Side-chain swaps in a nanobody against a bacterial PIN domain protein

The nanobody covers a mostly helical surface, bordered by a strand, on a putative nucleic acid-binding bacterial protein with a PIN domain. This surface mixes aromatic and aliphatic side chains with polar and charged ones.

Target sequence: MKIVSNTGPIIALAKIGKLGLLKEIAPEVLIPLTIYRELFAKVGRESQVIDQALADFMRVTEVKEIDPVITIAIAGLDEGEKQAIALASTFSEELVLLLDDRAGRRVAQKLGFSTTGSIGVLLRLKEKGAIENVGLLLSEMRDRGYWLDDKVIEVAKRLAGEND

Starting nanobody: EVQLVESGGGVVQPGGSLRLSCVASRITVSDRDMAWYRQTPGNQRDWLATIFSNGRINYADSVKGRFTVSRDNAKNTVYLQMNSLRPEDTALYYCRDIVNNYWGQGTLVTVSS

Co-folded model of the target and the binder:
């Protein structure tokens, strides 16, 4: 099973030091080439963690020609989400799209893809015993600049069984 | 079959310099995002630097200021200039075509007195 991701979830997990745990969920994590190049157009501390992951469980893949039906369906999304869904559409095997934006997840679901987000990854990791506290990690993500609504954090804590 | 062949490794004293070469066949390095990695005792591969197809270069903090990546498109070669070498730089050094996931066989650098 593969994960295909855009930039946001990868950066978020890297900033809290949990990117390496993605291999507990999937043996291979793919990011589109244009997303990878966009990420590394800027100097940032998380780039080293990402480049290290590329020596292990992550791969950069070029998006090639895709079905025109897919192209039309994703036209209204931001470029990162377009590229992630486009890459996913080139595979016939089972995969999960890792997208944090609601619009992108909705389009991907209508196209028949399984989806998750950064929060879903943390919930899965806790279920597997790889992390102890989802709420603390979400607070850390927000402290490091990742946008998270208080209501979203509260729902995630309830789902994780972390009521205060 | 794509081949990446590293060379230029050897034994050098601390504070010394080496220039590593990565010669490619059946790909054009100027069209690729090419990277240098090293594998140290402890069996861990560490990313060092990436030169993108557009010429931009990113460096790991551990080598920034000491290592320089360049390429010579006429020779289809990527270089790693290593200065102010330290014993902890002793490793097997690899070049890689990131997108196509081709690796060279590596060239050994030993920094010892």
């Amino acid at each position: 099973m593969k994960i295909v991701s855009n930039t946001g979830p990868i950066i978020a997990l890297a900033k809290i030091g949990k990117l390496g745990l993605l291999k507990e969920i999937a043996p291979e994590v793919l990011i589109p080439l244009t997303i990878y190049r966009e990420l590394f157009a800027k100097v940032g501390r998380e780039s080293q963690v990402i480049d290290q992951a590329l020596a292990d469980f992550m791969r950069v893949t070029e998006v090639k020609e895709i079905d025109p039906v897919i192209t039309i369906a994703i036209a209204g999304l931001d470029e990162g989400e377009k590229q992630a869904i486009a890459l996913a559409s080139t595979f016939s095997e089972e995969l999960v799209l890792l997208l944090d934006d609601r619009a992108g997840r909705r389009v991907a679901q209508k196209l028949g893809f399984s989806t998750t987000g950064s929060i879903g990854v943390l919930l899965r990791l806790k279920e597997k015993g790889a992390i102890e506290n989802v709420g603390l990690l979400l607070s850390e993500m927000r402290d490091r600049g990742y946008w998270l609504d208080d209501k979203v954090i509260e729902v995630a804590k309830r789902l994780a069984g972390e009521n205060d | 079959e794509v081949q990446l062949v590293e060379s230029g490794g050897g034994v050098v004293q601390p504070g010394g310099s080496l220039r590593l070469s990565c010669v490619a066949s059946r790909i054009t390095v100027s069209d690729r995002d090419m990277a240098w990695y090293r594998q140290t005792p402890g069996n861990q591969r560490d990313w060092l630097a990436t030169i993108f197809s557009n010429g931009r270069i990113n460096y790991a903090d551990s080598v920034k200021g000491r290592f320089t990546v360049s390429r010579d498109n006429a020779k289809n070669t990527v270089y790693l200039q290593m200065n102010s070498l330290r014993p902890e730089d002793t490793a097997l050094y690899y070049c890689r075509d990131i997108v196509n996931n081709y690796w060279g066989q590596g060239t050994l650098v030993t920094v010892s007195s």

Numbering runs sequentially along each chain and follows no antibody scheme. At the start, the binder's CDR loops meet target L33, Y36, R37, F40, A41, L54 and V60, while its framework lies against target Q48, D51, Q52 and A55. All structures and binding changes here are computed, and none has been checked by measurement. Each trial alters the template, meaning the best design so far.

1. Q: What does F52N/S53D/V99F, in CDR2 and CDR3, do to the starting nanobody? A: The variant is predicted to bind far more weakly, so the template stands. Binder F52 originally rests on target Y36 and F40, binder S53 grazes target R37, and binder V99 meets target L33. The variant cannot be placed reliably. Lost aromatic packing or crowding at position 99 could be responsible, but the swaps are not separated.

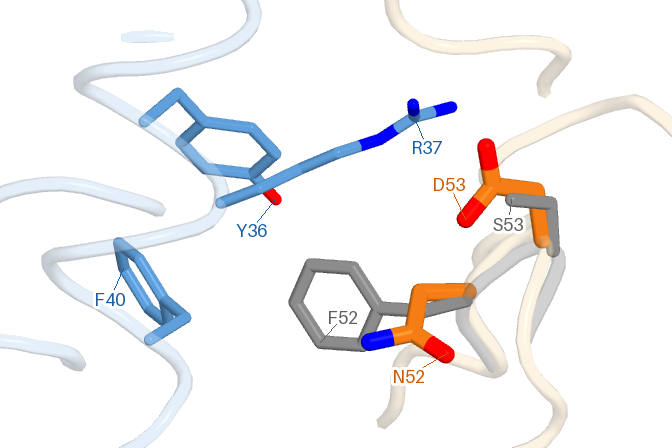
F52N/S53D is laid onto the template's pose near target Y36, R37 and F40, with old side chains gray, new ones orange and target residues blue. Here and below, any dashes link polar atoms that lie close in one sampled model; the text counts only contacts that most of the models share.

2. Q: How does N58K in CDR2 fare? A: It is computed to be strongly favorable and enters the template. Binder N58 hydrogen-bonds to the backbone of target F40, whereas lysine forms a salt bridge with target D51. Its length and positive charge probably suit that carboxylate. Elsewhere, binder Y37 gains a hydrogen bond to the backbone of target D51, and binder R96 settles against target L54.

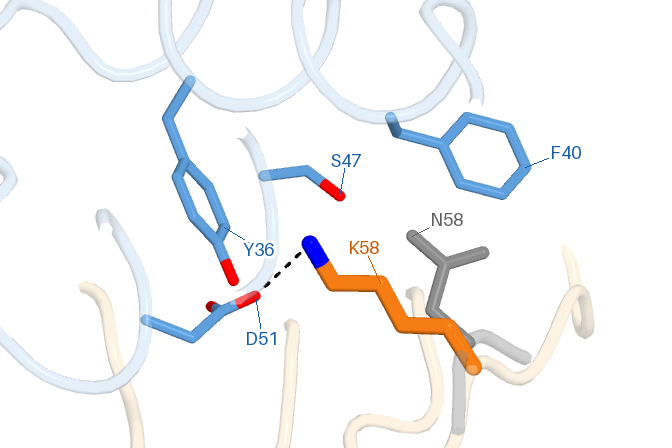
N58K is shown with target Y36, F40, S47 and D51.

3. Q: What follows from D31S/K58T/N100E, one swap in each CDR? A: The set is predicted to destabilize the complex greatly and is dropped. In the template, binder D31 only brushes target R37, and binder N100 has no lasting partner. No dependable pose emerges, but short, neutral threonine cannot reproduce the salt bridge to target D51, making K58T a plausible cause.

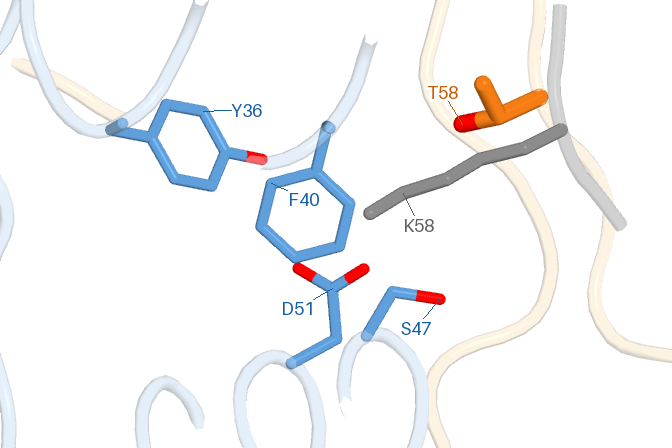
K58T is shown with target Y36, F40, S47 and D51.

4. Q: How does D31Y/N54G/Y59V, in CDR1 and CDR2, compare with the template? A: It is predicted to bind more weakly and is not kept. Binder position 31 still skims target R37, position 54 remains unengaged, and position 59 loses a faint contact with target Q48. The cost may be indirect. Binder Y37 loses its hydrogen bond to target D51, binder I98 leaves target Y36, and binder R96 gives up packing against target L54 while nearing the like charge of target R59.

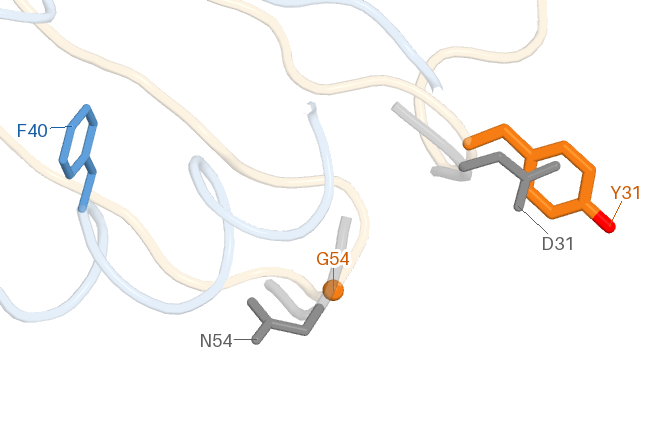
D31Y/N54G is shown with target F40.

5. Q: What is the effect of D33S/R96K/I98L, in CDR1 and CDR3? A: It is computed to be highly unfavorable, leaving the template unchanged. Binder D33 pairs with target R37, binder R96 bonds to the backbone of target L54, and binder I98 nestles among target Y36, L54 and V60. Serine removes a charge and the other swaps alter shape, but without a trustworthy pose the blame cannot be divided.

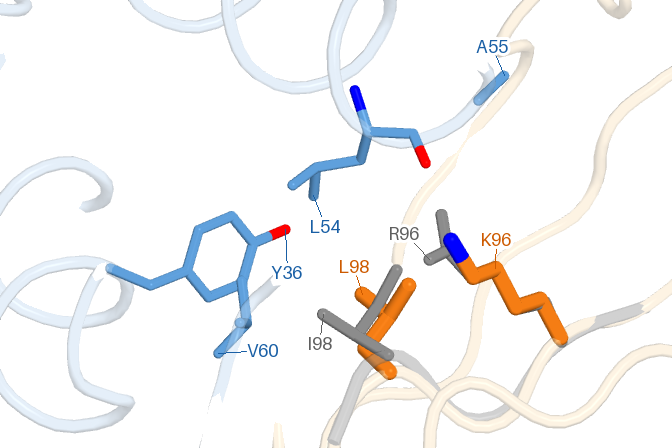
R96K/I98L is overlaid on the template's pose beside target Y36, L54, A55 and V60.

6. Q: What happens with N100R alone, in CDR3? A: It is predicted to destabilize the complex and is set aside. Neither side chain holds a steady contact with the target, so direct contacts do not explain this. Binder R96 again loses packing against target L54 and approaches target R59, suggesting repulsion between the two arginines.

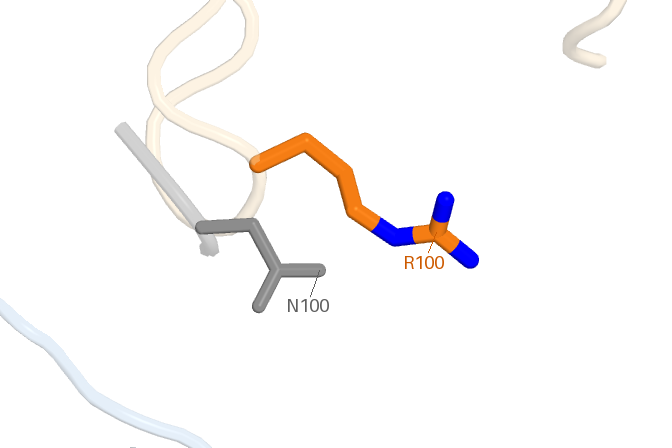
N100R is shown with no target residue near enough to draw.

7. Q: How does the complex respond to D33S/F52V/S53N, in CDR1 and CDR2? A: The variant is predicted to bind more weakly, and the template stays. Binder D33 and S53 lose, respectively, a salt bridge and a hydrogen bond to target R37, and position 52 leaves target Y36 and F40. The nanobody adopts another pose, with its S33 against target V69 and its V52 just reaching that residue. The lost contacts may help set the original orientation.

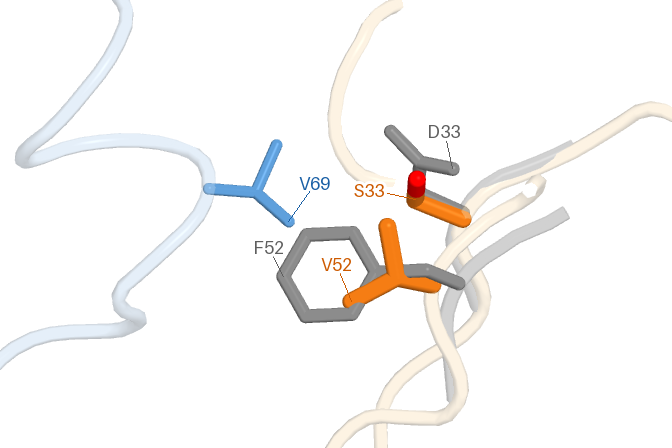
D33S/F52V is shown near target V69, with the old binder laid onto the new pose.

8. Q: What comes of S53Q/N54W/R96Y, in CDR2 and CDR3? A: This design is predicted to bind more tightly and becomes the template. Binder Q53 keeps the hydrogen bond to target R37, while binder W54 and F52 gain packing against that arginine, whose flat, charged end suits aromatic rings. Binder Y96 still lies against target L54, losing the backbone hydrogen bond but also removing a positive charge from the vicinity of target R59. Either region could supply the gain.

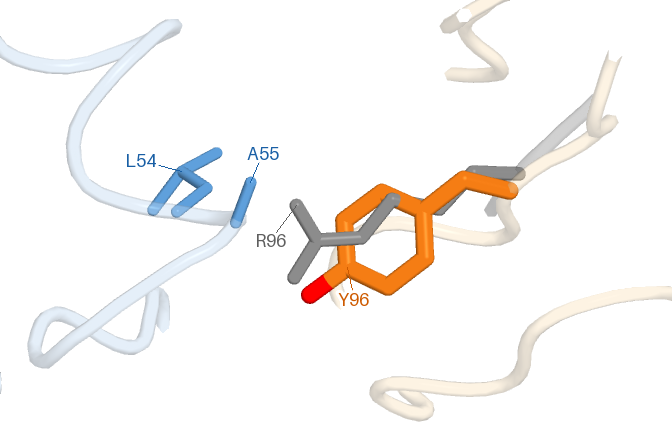
R96Y is shown with target L54 and A55.

9. Q: How does K58V/V99D/N101D, in CDR2 and CDR3, fare? A: It is computed to be very unfavorable and is discarded. In the template, binder K58 engages target F40 and D51, binder V99 touches target L33, and binder N101 leans on target R59. The variant's placement is uncertain. Removing the salt bridge and setting a carboxylate beside a leucine are both plausible costs.

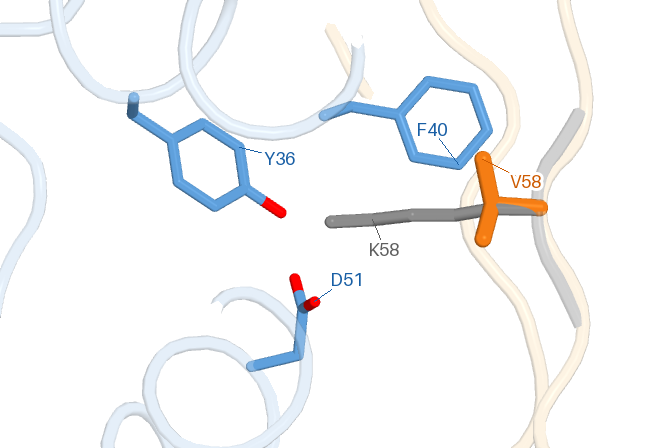
K58V is laid onto the template's pose near target Y36, F40 and D51.

10. Q: What does I98A in CDR3 do? A: It is predicted to destabilize the complex severely, so isoleucine stays. Binder I98 fits against the hydrophobic patch of target Y36, L54 and V60. Alanine yields no reliable pose, probably because a methyl group is too small to cover that patch.

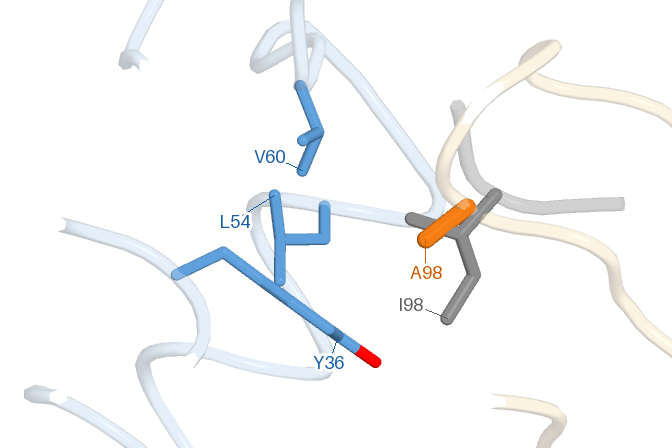
I98A is shown with target Y36, L54 and V60.

11. Q: What about K58V by itself? A: The variant is predicted to bind far more weakly, and lysine is retained. Valine can offer hydrophobic surface to target F40 but cannot pair with target D51, and no convincing pose results. Since the starting asparagine supports a pose through a backbone hydrogen bond, polar contact seems important here, with the salt bridge preferred.

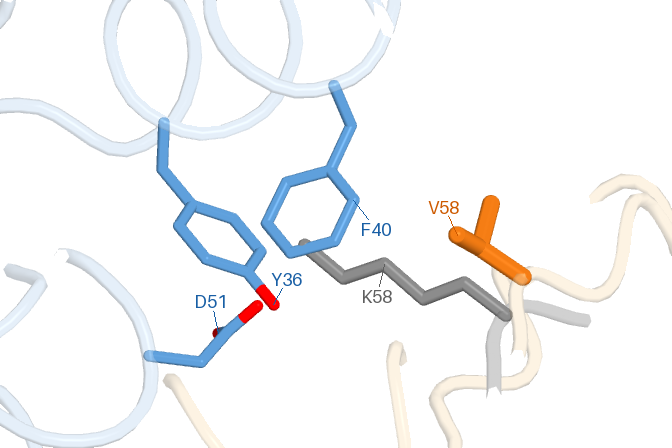
K58V is shown with target Y36, F40 and D51.

12. Q: What results from F52M/R56W/N101Q, in CDR2 and CDR3? A: Predicted binding is essentially unchanged, and the template remains. Binder M52 covers target Y36, R37 and F40 as phenylalanine does. Binder W56 trades a glancing contact with target F40 for packing against A41. Binder Q101 stays on target R59 and adds a hydrogen bond to the backbone of V60, while binder T50 meets target F40. The added contacts bring no clear net benefit.

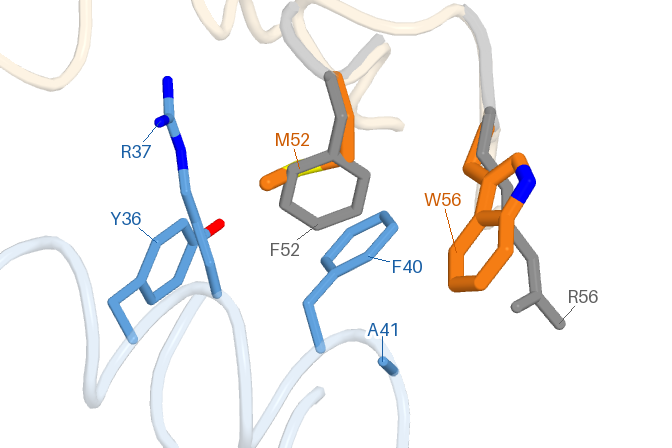
F52M/R56W is shown with target Y36, R37, F40 and A41.

13. Q: How does D33K/T50I/K58N, in CDR1 and CDR2, compare? A: It is computed to be strongly unfavorable and is not adopted. Binder T50 only skirts target Y36 and D51, but the other swaps remove the salt bridges to target R37 and D51. Binder K33 would also face a like charge. These costs are inferred, since the variant has no credible pose.

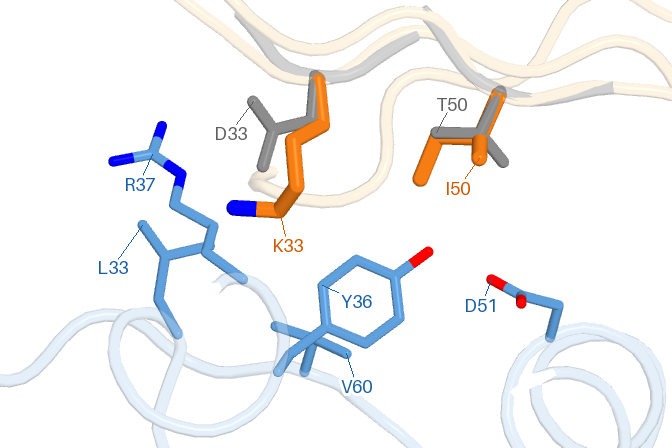
D33K/T50I is overlaid on the template's pose among target L33, Y36, R37, D51 and V60.

14. Q: What is the effect of I98D in CDR3? A: It is predicted to destabilize the complex greatly, and the template keeps isoleucine. No pose is well supported. Aspartate would bring a short, charged side chain to target Y36, L54 and V60, likely sacrificing packing and paying to shed its water.

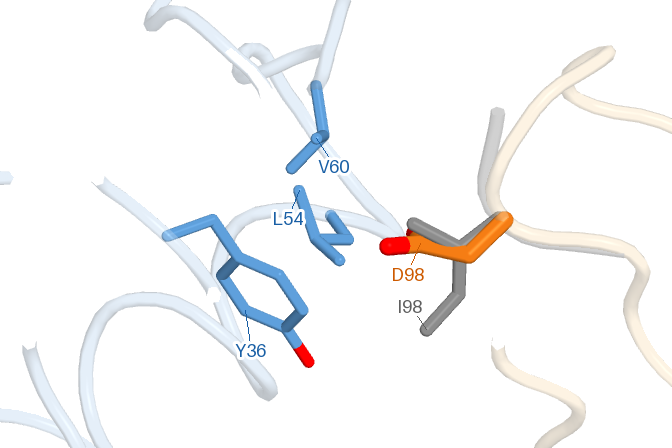
I98D is shown with target Y36, L54 and V60.

15. Q: What does R32S/R56H/N100R, one swap in each CDR, do? A: The set is predicted to stabilize the complex and is kept. Where binder R56 only grazes target F40, histidine rests against target A41 and hydrogen-bonds to its backbone. Binder positions 32 and 100 lack steady contacts before and after, and N100R alone is computed to be unfavorable on an earlier template. The compact histidine ring is thus a plausible source of the gain, though no trial isolates it.

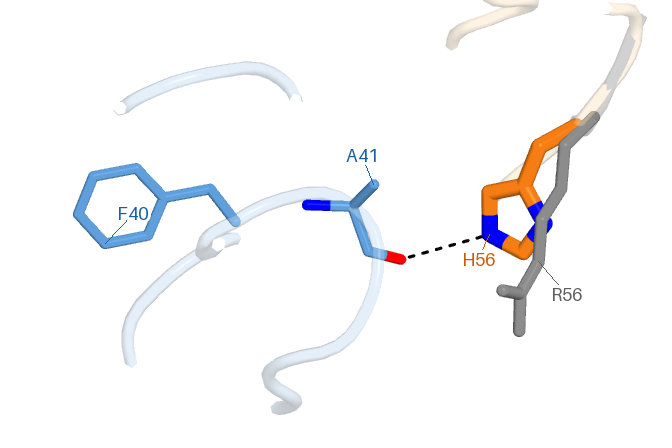
R56H is shown with target F40 and A41.

The best design carries R32S/S53Q/N54W/R56H/N58K/R96Y/N100R, from trials 2, 8 and 15. It has a confidently modelled interface and is predicted to bind far more tightly than the start.

Final nanobody: EVQLVESGGGVVQPGGSLRLSCVASRITVSDSDMAWYRQTPGNQRDWLATIFQWGHIKYADSVKGRFTVSRDNAKNTVYLQMNSLRPEDTALYYCYDIVRNYWGQGTLVTVSS

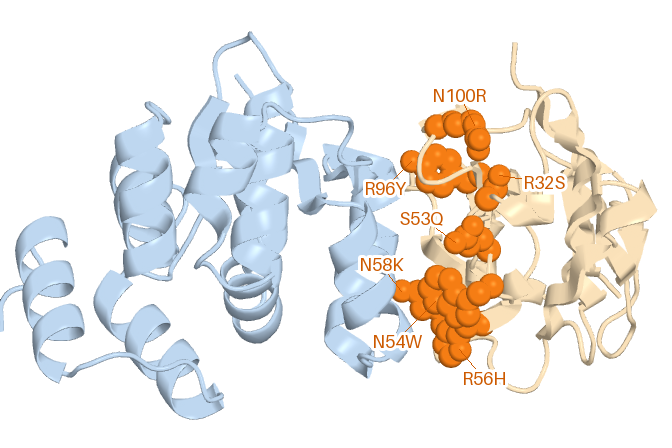
The whole final complex is shown with the target pale blue, the binder pale orange and side chains that differ from the start as orange spheres.

The predictions most clearly favor a long, positive side chain at binder position 58, facing target D51, and a sizeable hydrophobic one at 98, covering target Y36, L54 and V60. Combined swaps suggest surrounding target R37 with an acid at binder 33 and bulky packing groups at 52 and 54, and offering target A41 a hydrogen-bonding ring at binder 56. Framework Y37, R45, W47 and D61 contact the target's Q48 to A55 stretch, though no trial varies them.

The predictions disfavor valine at binder 58 and small or acidic residues at 98. More tentatively, they argue against losing the acid at binder 33, shrinking 52, or bringing positive charge close to target R59.